Student: The target is nucleotide exchange factor GrpE from Nitrososphaeria: MTYEDLIHDSITFFENAQKRTMEKIEQTERESTKLQLNKELEAFEHLKGYWNQEKLRLELNKKYSSS

The starting nanobody, numbered sequentially, is: EVQLVESGGGLVQPGGSLRLSCAASGRTSSIEAMGWFRQAPGKGRELVASILSFSDRGYYPDSVEGRFTISRDNAKRMVYLQMNSLRAEDTAVYYCAAYTGDEDGPAYIYWGQGTQVTVSS

Folding the sequences together gives this model.
């Protein structure tokens, strides 16, 4: 339960970071700045990936424990 | 491997300020992001600040936005958390965390030992 909350909150945290970054890309004309911001989006996706793996692990543990 | 050591915790009155420090050592070149988590007694750990290794931009949940600021000094391998306008609800053990990974391996998270912050009313 508490660990599930940490996983959920962490994914939401990085989703919000991506939203703010995408808004900045829309406001930016300079290509070098857009490139930097897109690197940030990719990094946030990778960080979300860690927590998505934890989510999958937890779901698999529940299945094995149930059966 | 990465080792993280937090410092700077203590007792502070409501409305006060503290600055936490996190020293990183080991294979720090693989760190993609640093963060601060906190855990109050009897509660789960929560993420309160994050910063990417290649950016100066900090990210925060609504609960601490405007009061907490994460920063880093790459030359000293340090990450900081400036906490202002502290409230009793900020009382917790604060953990430094490092997200690592490379193109060939999965991401990992490393944790420090924690430093206690107590905001007494």
């Amino acid at each position: 339960m508490t660990y599930e909350d940490l996983i959920h909150d962490s994914i939401t945290f990085f989703e919000n970071a991506q939203k703010r970054t995408m808004e900045k890309i829309e406001q930016t004309e300079r290509e070098s700045t857009k490139l930097q911001l897109n690197k940030e989006l990719e990094a946030f996706e990778h960080l979300k990936g860690y927590w998505n793996q934890e989510k999958l692990r937890l779901e698999l543990n529940k299945k094995y424990s149930s059966s | 491997e990465v080792q993280l050591v937090e410092s700077g915790g203590g007792l502070v009155q409501p409305g006060g300020s503290l600055r936490l420090s996190c020293a990183a050592s080991g294979r720090t070149s693989s760190i993609e992001a640093m963060g601060w988590f906190r855990q109050a007694p009897g509660k789960g750990r929560e993420l309160v600040a994050s910063i990417l290794s290649f950016s100066d931009r900090g990210y925060y949940p609504d609960s601490v936005e405007g009061r907490f600021t994460i920063s880093r000094d790459n030359a000293k391998r340090m990450v900081y958390l400036q906490m202002n306008s502290l409230r009793a609800e900020d009382t917790a053990v604060y953990y430094c965390a490092a997200y690592t990974g490379d193109e060939d391996g999965p991401a990992y998270i490393y944790w420090g030992q924690g430093t206690q912050v107590t905001v007494s009313s």

All structures and outcomes here are computed predictions, not measurements.

The binder's F54 lies against target Q36, K39, E40 and A43, with a backbone hydrogen bond to Q36. Would the F54R variant bind more weakly or more strongly?

Tutor: Far more weakly, the prediction says. Arginine only grazes Q36, which suggests that a flexible, charged chain cannot replace the ring's broad contact with this helix.

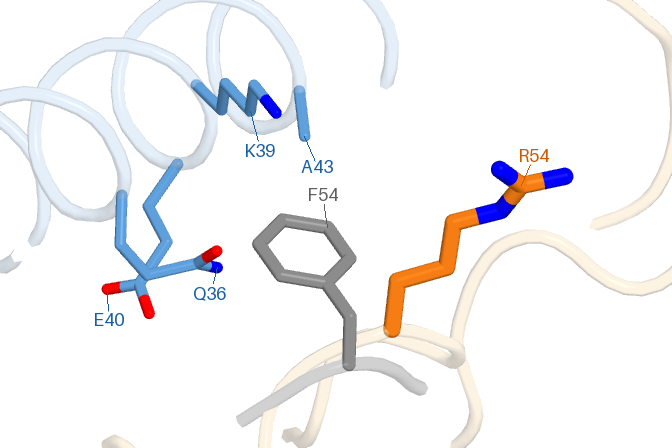
F54R beside target Q36, K39, E40 and A43, with the old side chain gray, the new one orange and target residues blue. In every panel, a dashed line is a polar contact in that particular model; the discussion ignores those that don't recur across predictions.

Student: The binder's A33 touches target L47. Suppose A33V is introduced. What happens to binding?

Tutor: It is predicted to weaken sharply. No reliable bound arrangement emerges, so the cause is uncertain, but valine's branches may not fit where a methyl group does.

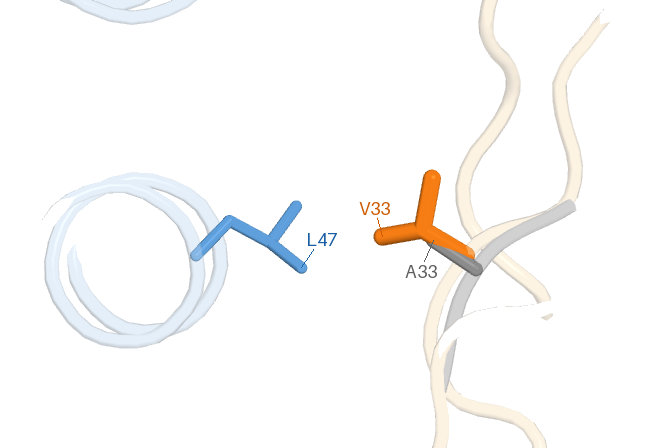
A33V beside target L47.

Student: The binder's L52, in CDR2, meets target E40, A43 and F44. Could L52N give a tighter hold?

Tutor: No, a much looser predicted hold. The binder cannot be placed with confidence. Polar asparagine probably suits this largely greasy patch less well than leucine.

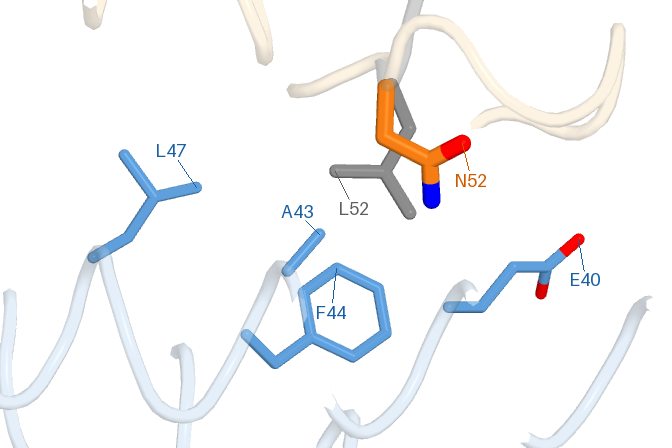
L52N beside target E40, A43, F44 and L47.

Student: The binder's Y108, in CDR3, only brushes target Y50. Is Y108L worse at binding?

Tutor: No, it is predicted to be better, and becomes the current lead. Leucine also just brushes Y50, but binder G105 and A107 gain backbone hydrogen bonds to target H46, while A107 leaves Y50. The benefit may come indirectly, through loop shape.

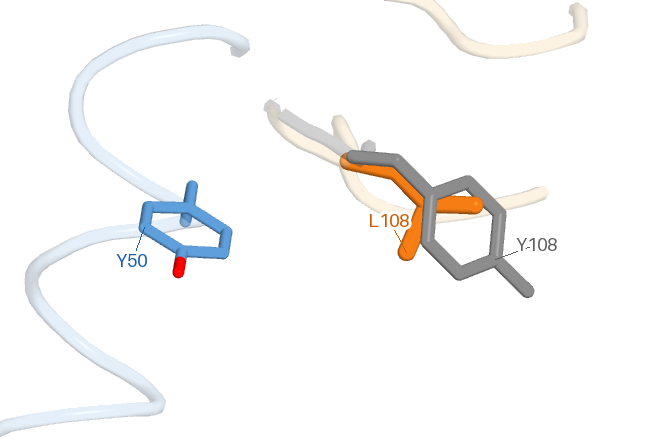
Y108L beside target Y50.

Student: The binder's R57 forms a salt bridge with target E40 near the like-charged K24, and binder I109 rests on target Y50. Is R57N+I109T predicted to be an improvement?

Tutor: No, a large step backward. N57 touches and hydrogen-bonds to E40, but T109 has no stable contact. Binder F37 leaves target W51, and hydrogen bonds from binder Y99 to W51 and binder G105 to target H46 disappear. Losing hydrophobic contact may matter, though neither change can be blamed alone.

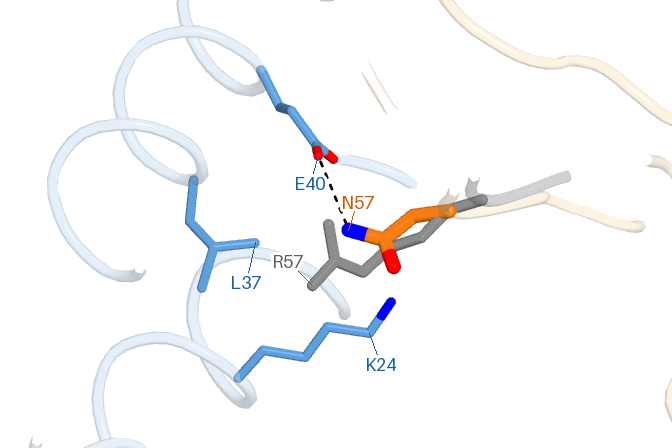
R57N beside target K24, L37 and E40.

Student: The binder's G101 hardly reaches target H46. Would G101Y bind more weakly than the current lead, or more strongly?

Tutor: More strongly, by prediction, so it is kept. Tyrosine settles against H46, plausibly supplying surface that glycine lacks. Binder S50, R57 and A107 gain contacts with target F14, K24 and Y50 respectively, although the backbone hydrogen bonds to H46 go.

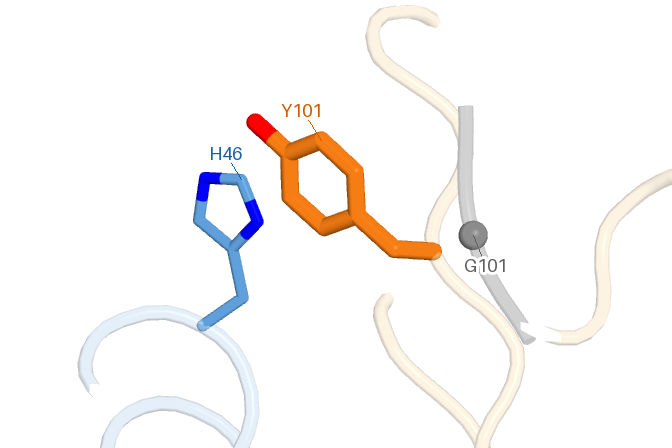
G101Y beside target H46.

Student: The binder's R57 now leans on target K24, positive beside positive. What happens with R57F?

Tutor: Little change is predicted, and the current lead stays. Phenylalanine only skims K24, and binder A107 gains a backbone hydrogen bond to target Q53. Relief from repulsion may offset lost contact.

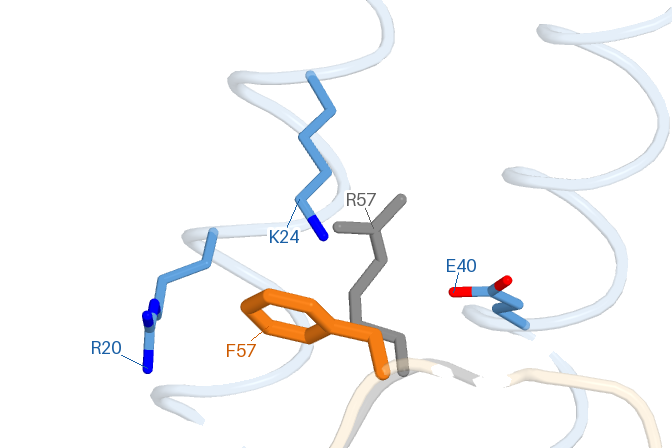
R57F beside target R20, K24 and E40.

Student: The binder's Y101 sits against target H46. Could Y101W tighten the hold?

Tutor: No, the modelled hold stays similar, so tyrosine remains. Tryptophan also meets H46, and its extra surface apparently adds little.

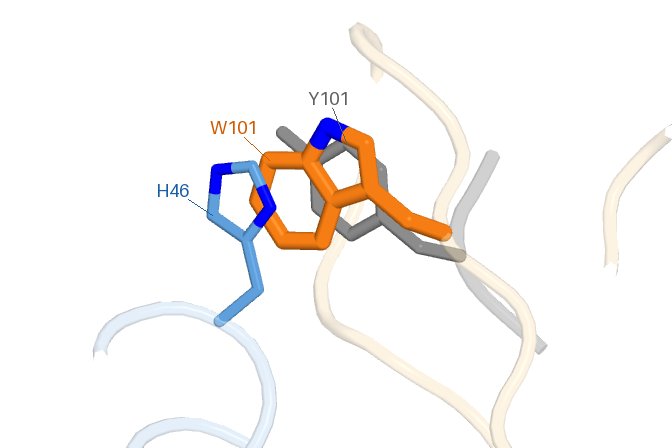
Y101W beside target H46.

Student: The binder's L52 contacts target E40, A43 and F44. Its Y99 touches target F14, L47 and W51, hydrogen-bonding to W51. Is L52T+Y99M worse than the current lead?

Tutor: Yes, far worse in the prediction. T52 keeps those neighbours, and both it and binder Y59 gain hydrogen bonds to E40. M99 touches target H46 and L47 but loses F14 and W51, while binder E32 loses its packing against H46. The new bonds seemingly cannot repay the lost nonpolar contact, but the changes' separate effects are unknown.

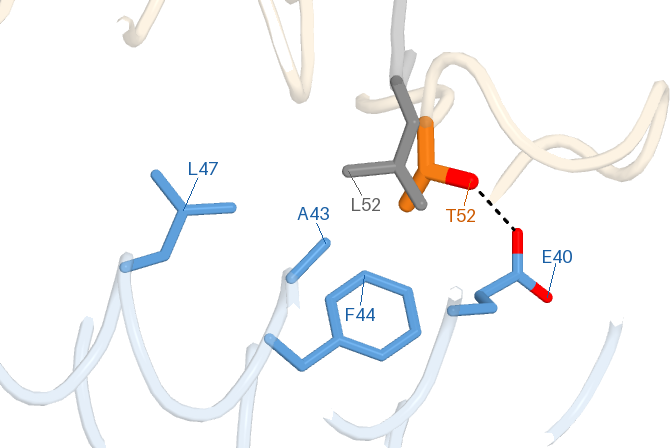
L52T beside target E40, A43, F44 and L47.

Student: The binder's E32, in CDR1, touches target A43 and H46, hydrogen-bonding to the latter. Its A107 touches target Y50. Is E32L+A107V predicted to improve on the current lead?

Tutor: Yes, an improvement, and both changes carry forward. L32 lies against target A43 and L47, while V107 spans H46 and Y50. Added hydrophobic surface probably suits this helix face, though either change could be responsible.

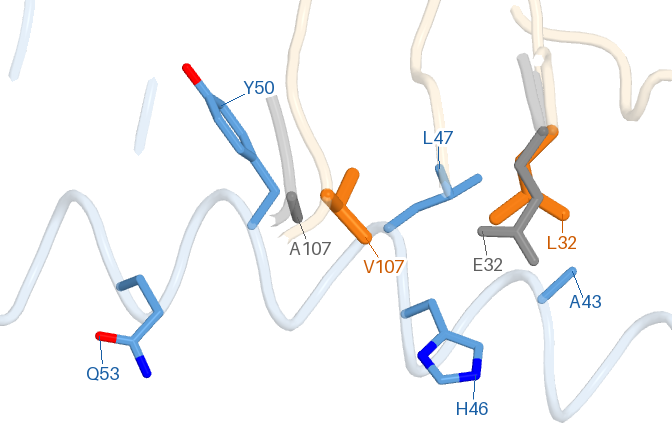
E32L+A107V beside target A43, H46, L47, Y50 and Q53.

Student: The binder's Y101 and V107 both meet target H46, and V107 also meets target Y50. Would Y101P+V107A bind more weakly or more strongly?

Tutor: More weakly, as computed. P101 makes no lasting contact and A107 only grazes H46 and Y50, although binder P106 reaches target Q53. Together, the smaller side chains probably cover the helix less well.

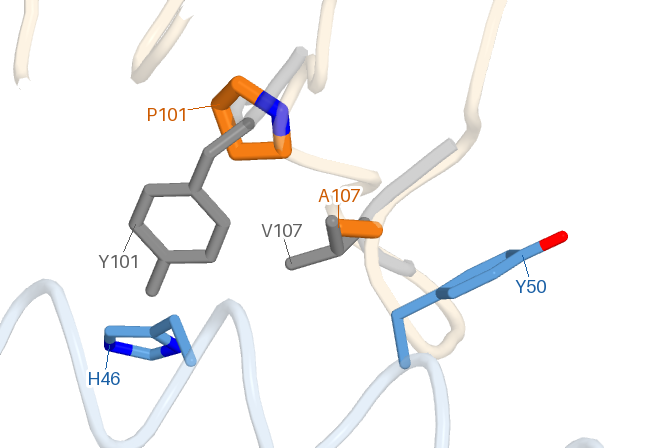
Y101P+V107A beside target H46 and Y50.

Student: Suppose Y101P alone is introduced, replacing the ring against target H46. What happens to binding?

Tutor: It is expected to weaken, even with binder V107 retained. Proline again finds no steady partner. The missing aromatic contact is a likely cause, and proline may also constrain the loop.

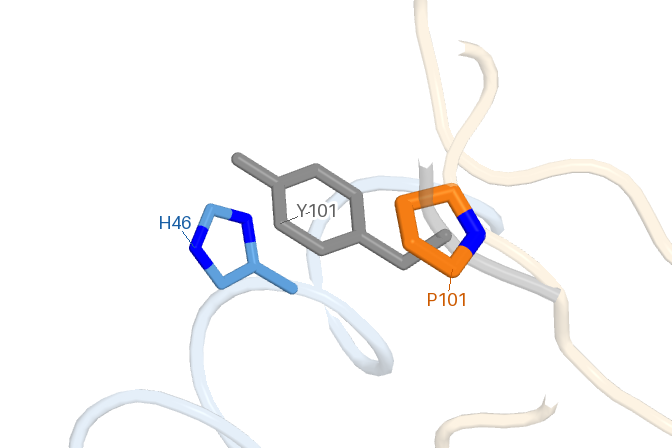
Y101P beside target H46.

Student: Could Y101F, at that same contact with target H46, give a tighter hold?

Tutor: No, the predicted hold is similar, and tyrosine stays. Phenylalanine keeps the contact, suggesting the hydroxyl is dispensable. Binder E46 also touches target M1, and binder G44 forms a backbone-to-backbone hydrogen bond with it, without evident benefit.

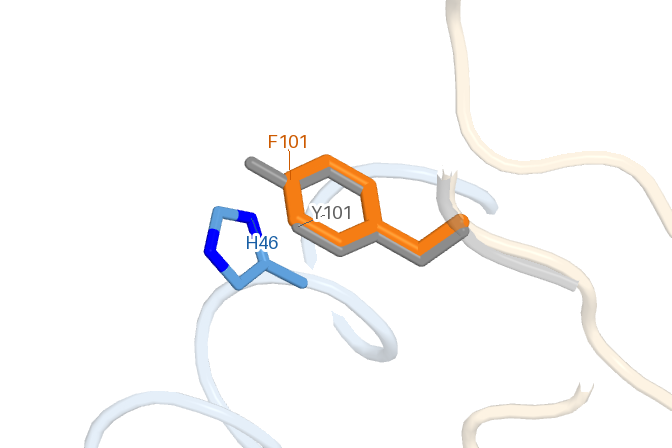
Y101F beside target H46.

Student: The binder's V107 bridges target H46 and Y50. Is V107S worse at binding than the current lead?

Tutor: Yes, it is predicted to be worse. Serine retains Y50 but loses H46, probably being too small and polar to cover both rings.

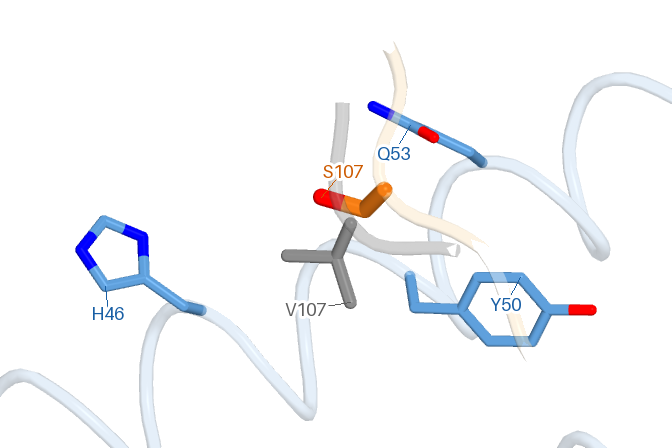
V107S beside target H46, Y50 and Q53.

Student: The binder's L52 nestles among target E40, A43 and F44. Is L52W predicted to be an improvement?

Tutor: No, a big step backward. Tryptophan keeps those contacts and adds target L47, and binder Y59 gains a hydrogen bond to E40. However, binder L32, F54 and R57 lose their packing against target L47, Q36 and K24 respectively. The bulky ring likely displaces its neighbours.

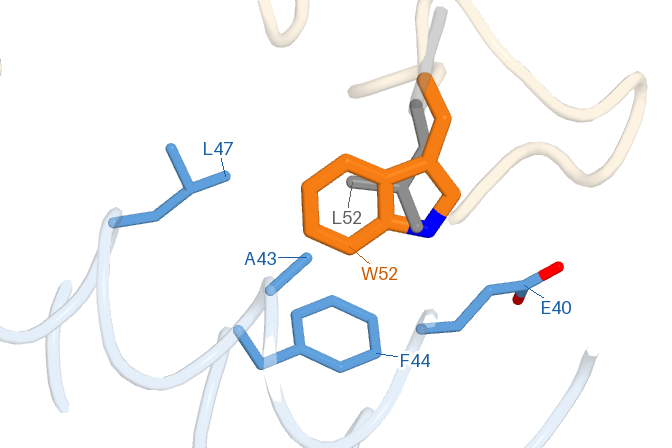
L52W beside target E40, A43, F44 and L47.

Student: The binder's R57 still rests against target K24. Would R57K bind more weakly or more strongly?

Tutor: Probably neither. The predictions are roughly equal, so arginine stays. Lysine loses the direct contact but keeps a positive charge near K24, suggesting that contact contributes little.

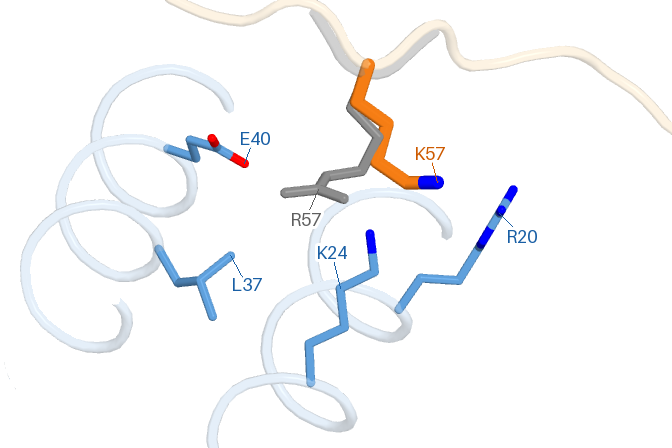
R57K beside target R20, K24, L37 and E40.

Student: Which design comes out best overall?

Tutor: The one carrying E32L+G101Y+A107V+Y108L. It is predicted to bind far better than the starting nanobody, with a confidently modelled interface.

Its sequence is: EVQLVESGGGLVQPGGSLRLSCAASGRTSSILAMGWFRQAPGKGRELVASILSFSDRGYYPDSVEGRFTISRDNAKRMVYLQMNSLRAEDTAVYYCAAYTYDEDGPVLIYWGQGTQVTVSS

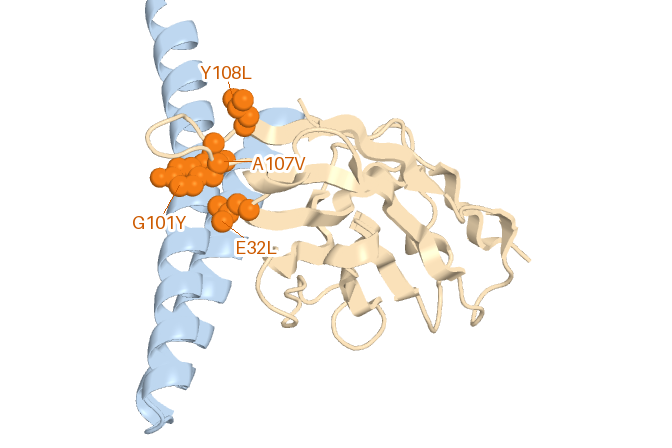
The whole final complex, with the target pale blue, the binder pale orange and the side chains that differ from the start as orange spheres.

Student: What does this target want from a binder?

Tutor: The predictions favor well-fitted hydrophobic and aromatic side chains against its helices. On the binder, that means small A33 against target L47, medium-sized L52 against target E40, A43 and F44, and aromatic F54 along target Q36 to A43. In CDR3, they favor an aromatic ring at 101 against target H46, with tyrosine, phenylalanine and tryptophan about equal, and valine at 107 across target H46 and Y50. Binder L108 seems to help indirectly, while the evidence for L32, Y99 and I109 comes only from paired changes.

Binder F37, L47, S50, Y59 and P61 cover a surface that includes target L6, F13, F14 and W51. Binder S55 and Y59 hydrogen-bond to target E40 and T21 respectively, and binder E65 forms a salt bridge with target R20, but all these positions are untested. Binder position 57 tolerates arginine, lysine or phenylalanine.

The predictions argue against extra bulk at binder positions 33 and 52, polar replacements at 52 and 107, arginine at 54 and proline at 101. They generally favor preserving a snug nonpolar fit over trading it for new hydrogen bonds.